# Recognition of a Strand and Helix on a Putative Pterin Dehydratase

The target was a putative bacterial pterin-4-alpha-carbinolamine dehydratase, possibly one domain of the full protein. Its site comprised an exposed β-strand, an adjacent helix and nearby loops.

Target sequence: MHDLLNENETKELLNTLSKKWSISDKFLVSNYKFKSFQNAINFINEVGKTCEDMNHHPKWTNTYDMIEIELYTHDKNGLTKKDFALAKRMDEVFKDLS

Starting sequence of the 83-residue minibinder: SSRSEEFREFFRELYREMRENRNNSFTFSGSVGGFSFTFTSTPDGKVSFTFTFTSSGSSREDYREFLREFNEFISFFFRFRSM

Here is the predicted structure of the unmutated complex.
């Protein structure tokens, strides 16, 4: 989970995520829309447990009932399996809250 | 530690801005280590925020401390605005 992914590996892992996810510039990015601000906060707190467990953190941008996510492995200067594992967890949490 | 004190100062100022703008919108921004935070309240009572957290400028303990303070602030903000 810790080595930089090549293009083929990245494409394969991206296909395992919801269609909300894409690669932009060098980041794994998505946008989630919630029914309420509280649901967006609940999402951050629930995913945050996984972030702490993995010691891996996204950039979070909340605007009312929307959250933009930006994932990147800074010490590897690229994307790793950690980015995709966290993205997968986000998809699961979002589904549970929807 | 000095990082913990920096977070306390950051949120102390955020709480002050909230109290001084009880009936108005406001925007607050700041950075501590590898951590950046922007919070905006609008006249219609909606809020938005952006926060980033990088491993190069912060630790796991810093992330945990920020989330604890952030959740406490958000909870207080909505109770404060509804009073």
């Amino acid at each position: 989970m810790h080595d930089l992914l090549n293009e083929n590996e990245t494409k394969e892992l991206l296909n395992t995520l919801s269609k909300k996810w894409s690669i932009s510039d060098k980041f794994l990015v998505s946008n989630y829309k919630f029914k309420s601000f509280q649901n967006a906060i609940n999402f951050i707190n629930e995913v945050g447990k996984t972030c702490e467990d993995m010691n891996h953190h996204p950039k979070w941008t909340n605007t009312y009932d929307m959250i933009e996510i930006e994932l990147y492995t800074h010490d590897k200067n690229g994307l790793t399996k950690k980015d995709f594992a966290l993205a997968k967890r986000m998809d699961e949490v979002f589904k549970d809250l929807s | 530690s000095s990082r913990s004190e920096e977070f306390r100062e950051f949120f102390r100022e955020l709480y002050r801005e909230m109290r001084e703008n009880r009936n108005n919108s406001f925007t607050f921004s700041g950075s501590v280590g590898g951590f950046s935070f922007t919070f905006t309240s609008t006249p219609d009572g909606k809020v938005s925020f952006t926060f980033t957290f990088t491993s190069s400028g912060s630790s796991r303990e810093d992330y945990r401390e920020f989330l604890r303070e952030f959740n406490e602030f958000i909870s207080f903000f909505f109770r404060f605005r509804s009073m």

The binder's third strand paired with the target strand through backbone hydrogen bonds to Trp60, Asn62 and Tyr64. Its second helix lay along the target helix, from Phe37 to Glu52. Each design was made from, and compared with, the best one so far, called the template. All structures and effects described here were predicted by computation, and none was tested in the laboratory.

## The paired strands and the helix beside them

The first design changed binder Phe51 to Gln, Thr52 to Glu and Phe53 to Val in the strand, and Ser56 to Asp in the following loop. It was predicted to bind more strongly than the starting sequence. Gln51 gave up the phenylalanine's contact with target Ile44, but kept the backbone pairing with target Trp60 and added a hydrogen bond to that residue. Glu52 and Val53 still met target Lys59 and His57, respectively, while Asp56 made no lasting contact. New hydrogen bonds also joined binder Ser48, Thr50 and Arg60 to the target. Although no single mutation could be credited, all four were carried into the new template.

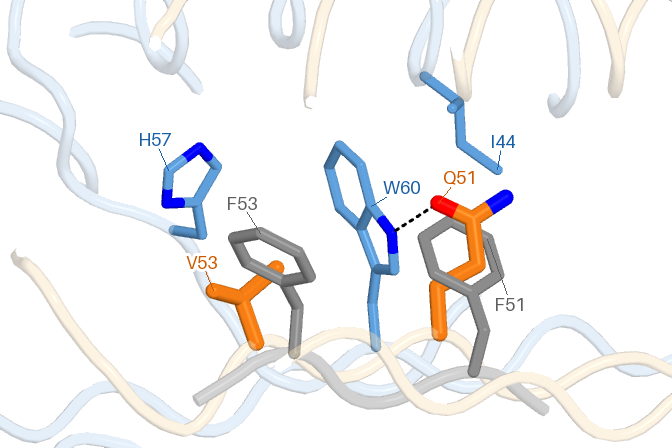
Binder Phe51 to Gln and Phe53 to Val near target Ile44, His57 and Trp60, with old side chains gray, new ones orange and target residues blue. Dashes in these pictures mark polar contacts in a single prediction; only those that persist from model to model count as bonds in the text.

Changing Asp56 to Leu, Arg64 to Glu, Leu67 to Thr and Asn71 to Leu in the binder greatly weakened predicted binding. Binder Arg64 had formed a salt bridge with target Glu52, so the mutation probably turned attraction into repulsion. The shorter Thr67 lost touch with target Gly48, and Leu71 rested against target Asn45 without the former hydrogen bond. Leu56 only grazed target Asp75.

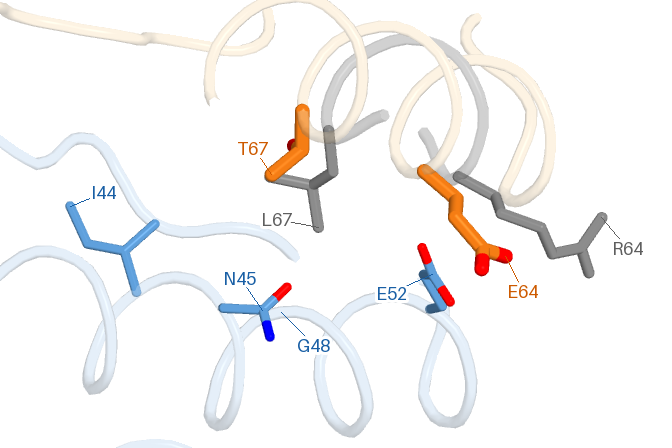
Binder Arg64 to Glu and Leu67 to Thr, with target Ile44, Asn45, Gly48 and Glu52.

For Arg60 to Lys, Phe70 to Gln and Asn71 to Arg, all in the binder helix, the computed effect was strongly unfavorable. Lys60 exchanged the arginine's hydrogen bonds to the backbone of target Glu52 and Asp53 for a salt bridge with Asp53, and Arg71 still bonded to target Asn45. However, Gln70 left target Ile41, and the binder strand lost contact with target Phe37, suggesting that reduced nonpolar burial contributed.

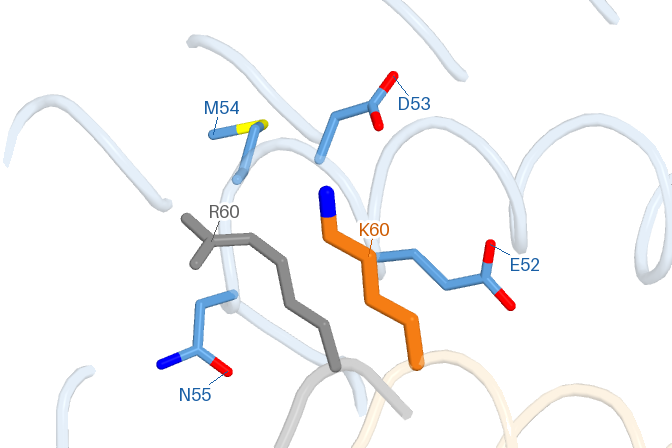
Binder Arg60 to Lys beside target Glu52, Asp53, Met54 and Asn55.

With binder Thr50 changed to Leu, Gln51 to Val and Asp56 to Tyr, predicted binding fell sharply. The complex could not be modelled reliably, so the new contacts were unknown. In the template, Thr50 and Gln51 had hydrogen-bonded to target Thr61 and Trp60, respectively, a role that aliphatic side chains cannot fill.

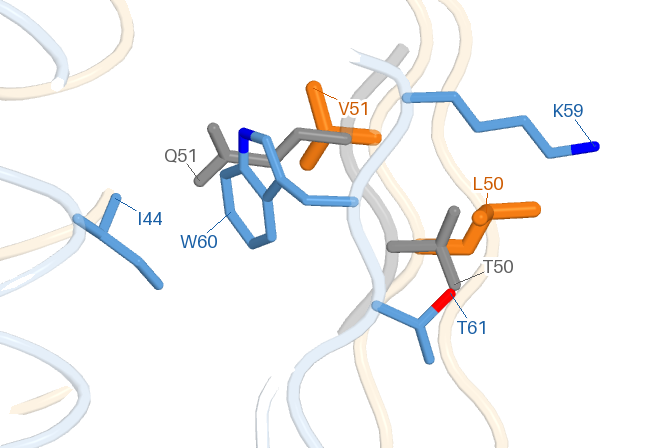
Binder Gln51 to Val and Thr50 to Leu, with target Ile44, Lys59, Trp60 and Thr61.

## The nonpolar face and its acidic rim

The variant with binder Glu52 to Met, Tyr63 to Lys, Leu67 to Gln and Ile74 to Val was predicted to be a much weaker binder, and had no dependable bound arrangement. Binder Tyr63 had spanned target Gly48, Cys51, Glu52 and His57, while Leu67 had covered target Gly48. Glycine leaves room on a helix surface for a partner's bulk, and flexible polar chains probably filled that space poorly.

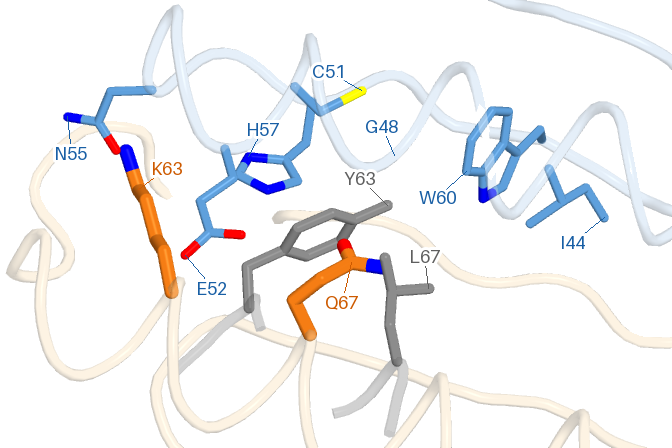
Binder Tyr63 to Lys and Leu67 to Gln, with target Gly48, Cys51, Glu52 and His57 among the residues drawn.

Mutating binder Phe49 to Arg, Leu67 to Phe and Asn71 to Val also weakened predicted binding severely and left the placement uncertain. The ring of Phe49 had lain against target Phe37, Ile41 and Ile44, where a charge would be costly to bury. The separate effects of the two helix mutations could not be judged.

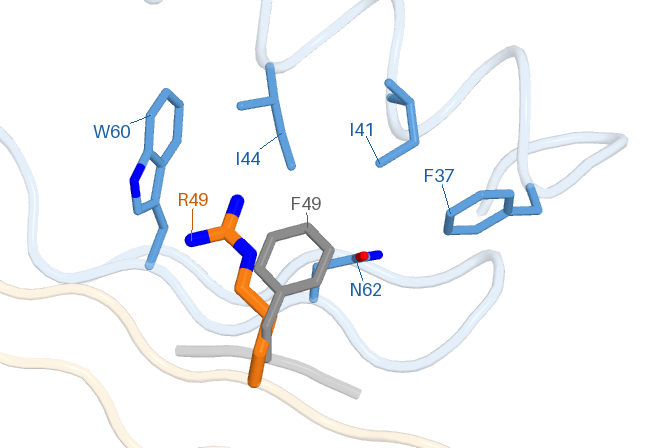
Binder Phe49 to Arg, with target Phe37, Ile41, Ile44, Trp60 and Asn62.

The modelled effect of binder Asp56 to Glu, Arg60 to Tyr and Arg64 to Glu was unfavorable. Tyr60 leaned on target Asn55 in place of the arginine's backbone hydrogen bonds, and Glu56 merely brushed target Asp75. Binder Glu64 again faced the like charge of target Glu52. Removing both arginines probably left this acidic end of the target helix without a complementary partner.

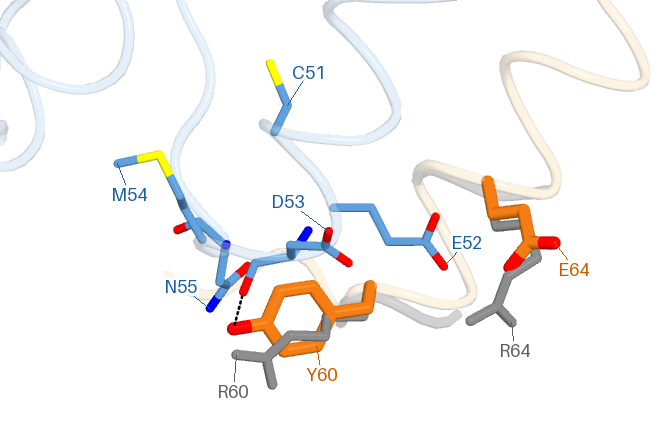
Binder Arg60 to Tyr and Arg64 to Glu beside target Cys51, Glu52, Asp53, Met54 and Asn55.

With binder Ser58 changed to Val, Asn71 to Val and Phe78 to Tyr, predicted binding rose. Val71 traded a hydrogen bond to target Asn45 for close contact with target Ile41, Ile44 and Asn45, a largely nonpolar patch suited to valine. Tyr78 stayed against target Phe37 and also reached target Tyr64, hydrogen-bonding to its backbone, while binder Val47 lost its own bond to that backbone. Val58, like the serine, scarcely met target Asn55.

Elsewhere, binder Leu67 reached target Ile44, and binder Arg60 formed a salt bridge with target Asp53. The three mutations were kept together as the new template. Val71 had also appeared in the much weaker Arg49 design, a reminder that a combined result cannot be assigned to each mutation.

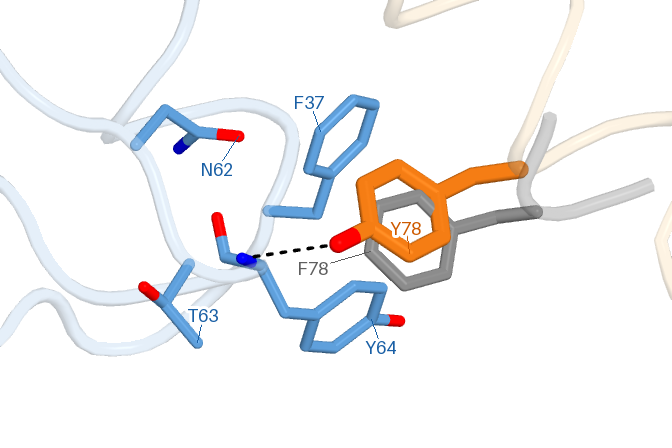
Binder Phe78 to Tyr near target Phe37, Asn62, Thr63 and Tyr64, with the old binder laid onto the new pose.

## Along the strand edge

The variant with binder Ser48 to Asn, Phe49 to Leu, Glu52 to Val and Arg60 to Asp was a far weaker binder in the prediction, with no trustworthy model of the complex. In the template, Ser48 had hydrogen-bonded to target Thr63, Phe49 had paired with target Asn62, and Glu52 had touched target Lys59. Binder Asp60 replaced the salt-bridge partner of target Asp53 with another acid, a plausible source of repulsion.

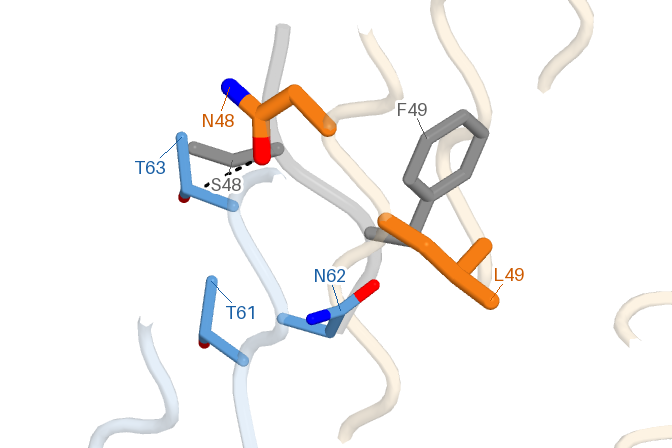
Binder Ser48 to Asn and Phe49 to Leu opposite target Thr61, Asn62 and Thr63.

Changing binder Glu52 to Asp, Val53 to Ile, Asp56 to Pro and Arg64 to Glu markedly weakened computed binding. Ile53 still touched target His57, and Pro56 made no persistent contact. Binder Asp52 no longer reached target Lys59, Glu64 lost contact with target Glu52, and binder Gln51 lost its added hydrogen bond to target Trp60. Both strand and helix appeared to have loosened.

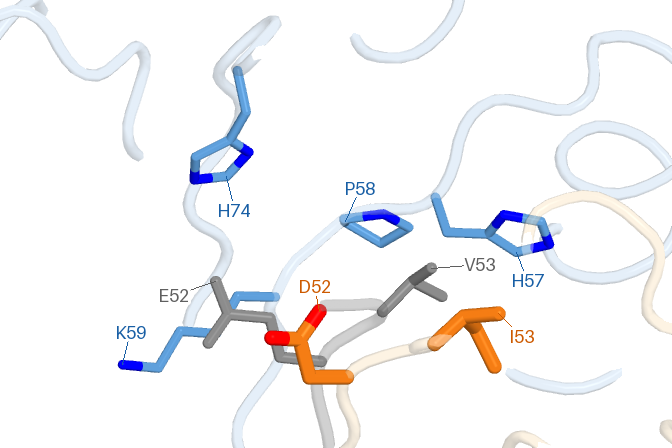
Binder Val53 to Ile and Glu52 to Asp, with target His57, Pro58, Lys59 and His74.

For binder Gln51 to Leu, Glu52 to Ser and Tyr63 to Gln, the predicted effect was highly unfavorable. Leu51 only skimmed target Trp60, Ser52 left target Lys59, and the backbone bonds to target Trp60 and Asn62 disappeared. Gln63 gained a hydrogen bond to target His57 but uncovered target Gly48 and Cys51. That bond apparently could not offset the loss of the ring and the strand pairing.

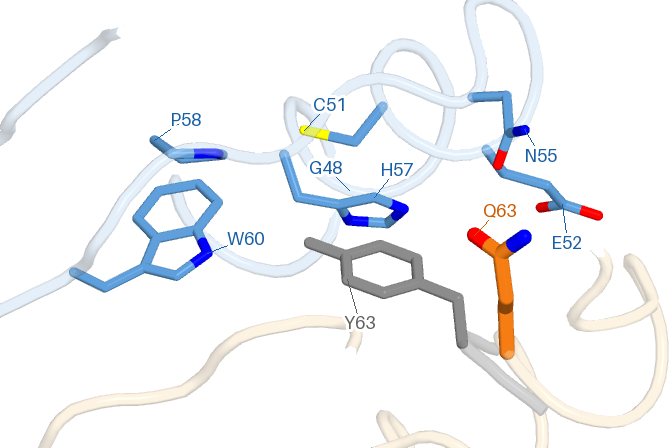
Binder Tyr63 to Gln, with target Gly48, Cys51, Glu52 and His57 among the residues drawn.

## The surface around target Ile41 and Ile44

With binder Phe49 changed to Ser, Leu67 to Tyr and Ser75 to Ile, predicted binding dropped steeply. The new contacts explained this poorly: Ser49 still paired with target Asn62, Tyr67 kept the leucine's contacts and bonded to the backbone of target Ile44, and Ile75 settled against target Phe37 and Ile41. Binder Gln51 did lose a hydrogen bond to target Trp60, and removing the Phe49 ring may have undermined the binder's own core.

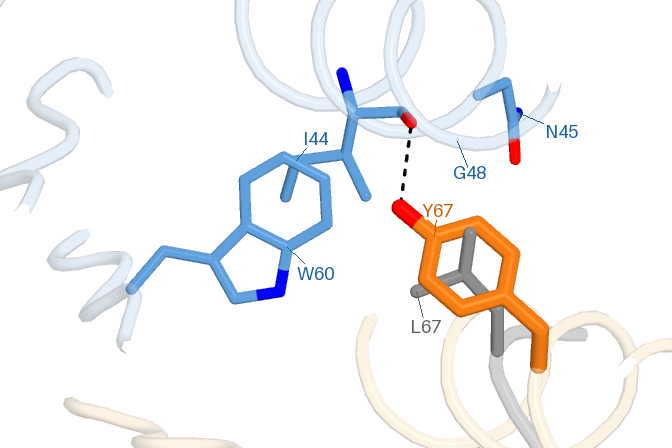
Binder Leu67 to Tyr, with target Ile44, Asn45, Gly48 and Trp60.

The variant with binder Phe49 to Ala, Leu67 to Gln, Ile74 to Ala and Ser75 to Asp was expected to bind much more weakly. Ala49 preserved the backbone pairing, but Gln67 made only glancing contact with target Ile44 and Trp60. Ala74 retained target Phe37 while losing Ile41 and Asn62, and Asp75 hardly touched Phe37. Smaller or polar side chains probably left this hydrophobic surface poorly covered.

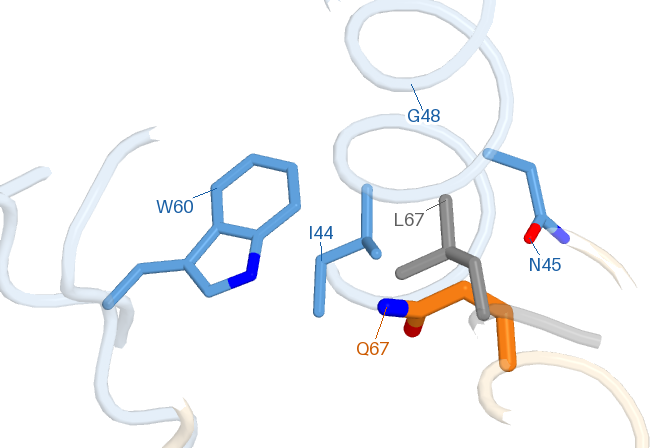
Binder Leu67 to Gln, with target Ile44, Asn45, Gly48 and Trp60.

Mutating binder Glu52 to Tyr, Leu67 to Glu, Val71 to Ala and Tyr78 to Leu weakened modelled binding substantially. Tyr52 still met target Lys59, but neither Glu67 nor Ala71 held the target helix. Leu78 kept target Phe37 and lost target Tyr64. Binder Val47 regained its backbone bond to Tyr64, which apparently did not compensate for the lost helix contacts.

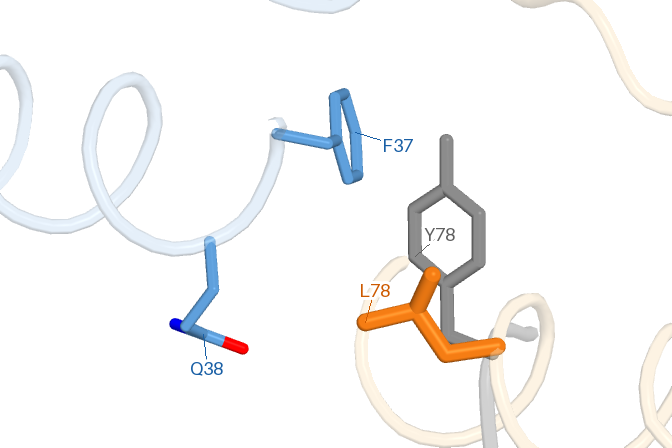
Binder Tyr78 to Leu near target Phe37 and Gln38, with the old binder laid onto the new pose.

The computed effect of binder Arg60 to Lys, Phe70 to Arg and Val71 to Arg was strongly unfavorable. Lys60 made no salt bridge with target Asp53 in this design. Arg70 and Arg71 reached target Ile44 and Ile41, respectively, while binder Leu67 lost target Ile44 and Trp60. Long charged chains were probably a poor match for the two isoleucines.

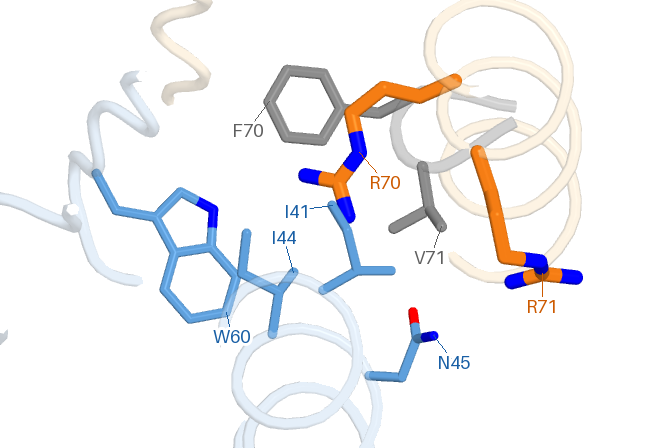
Binder Val71 to Arg and Phe70 to Arg, with target Ile41, Ile44, Asn45 and Trp60.

## The loop around target His57

With binder Lys46 changed to Arg, Val53 to Glu and Val58 back to Ser, predicted binding fell. Glu53 replaced the valine's nonpolar contact with target His57 by a hydrogen bond, Arg46 lost target Thr63, and Ser58 had no stable partner. The salt bridge from binder Arg60 to target Asp53 also vanished, so the cost may have been spread across the interface.

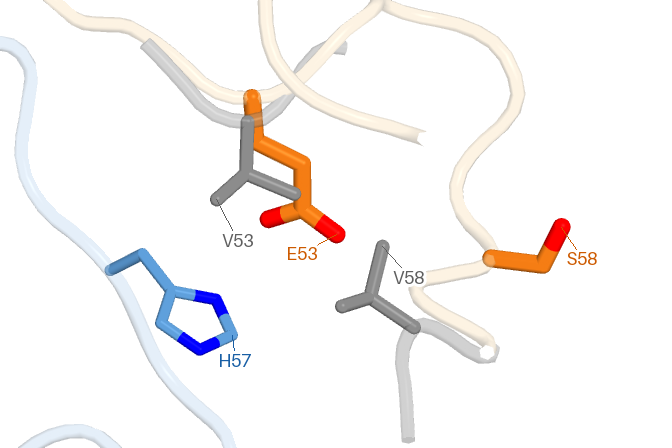
Binder Val53 to Glu and Val58 to Ser, with target His57.

The variant with binder Glu52 to Asp, Tyr63 to Phe, Arg64 to Gly and Phe70 to Leu was predicted to be a weaker binder than the template. Phe63 kept the tyrosine's contacts except target Cys51, and Asp52 still met target Lys59. Leu70, like Phe70, stayed clear of the target. Gly64 made a backbone hydrogen bond to target Glu52, but the lost salt bridge and glycine's low helix propensity may both have contributed to the decline.

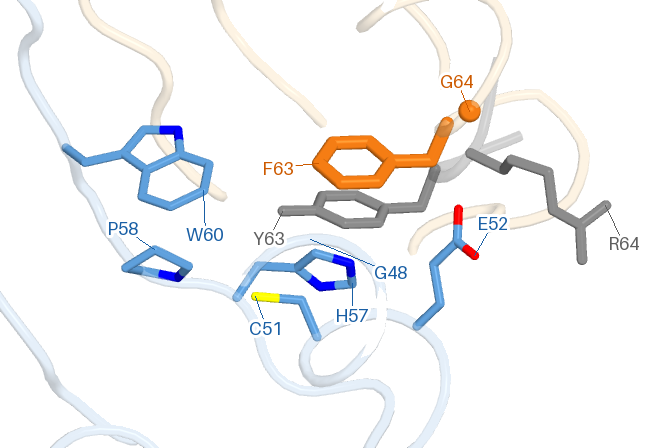
Binder Tyr63 to Phe and Arg64 to Gly, with target Gly48, Cys51, Glu52 and His57 among the residues drawn.

Changing binder Val53 to Pro, Val71 to Arg and Ser75 to Arg greatly weakened predicted binding. Pro53 kept target His57 and added Pro58, Lys59 and His74. However, Arg71 abandoned target Ile41 and Ile44 while hydrogen-bonding to Asn45, Arg75 found no partner, and binder Leu67 lost target Ile44. Gains at the loop apparently did not repay the loss of nonpolar contact between the helices.

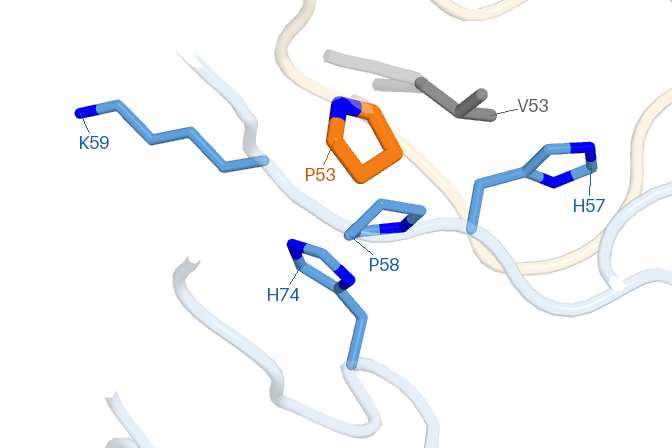
Binder Val53 to Pro, with target His57, Pro58, Lys59 and His74.

## What the site asked of a binder

The best design overall combined binder Phe51 to Gln, Thr52 to Glu, Phe53 to Val and Ser56 to Asp with Ser58 to Val, Asn71 to Val and Phe78 to Tyr. It was predicted to bind far better than the starting sequence, through a confidently modelled interface.

Final sequence: SSRSEEFREFFRELYREMRENRNNSFTFSGSVGGFSFTFTSTPDGKVSFTQEVTSDGVSREDYREFLREFVEFISFFYRFRSM

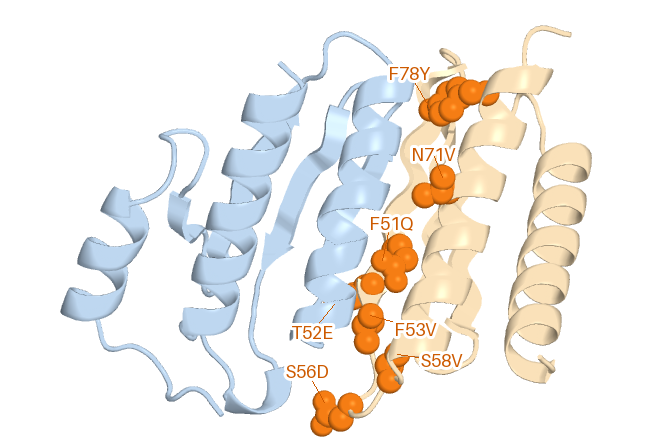
The final complex, with the target pale blue, the binder pale orange and side chains that differ from the start as orange spheres.

Because mutations always came in groups, the preferences at individual positions remained inferences. Along the binder strand, the predictions favored backbone pairing with target Trp60 and Asn62, supported by hydrogen bonds from Ser48, Thr50 and Gln51 to target Thr63, Thr61 and Trp60. Binder Glu52 lay beside target Lys59, and a compact Val53 beside target His57. Every design that replaced binder Phe49 was predicted to be far weaker.

On the binder helix, the predictions favored aliphatic side chains at 67, 71 and 74 over target Phe37, Ile41, Ile44 and Gly48. Tyrosine suited position 63, across target Gly48, Cys51 and His57, and position 78, against target Phe37 and Tyr64. Arginines at 60 and 64 complemented target Asp53 and Glu52.

The predictions disfavored acids at binder positions 60 and 64, charged or undersized side chains over the target's isoleucines, and new hydrogen bonds gained at the expense of strand pairing or overall nonpolar coverage.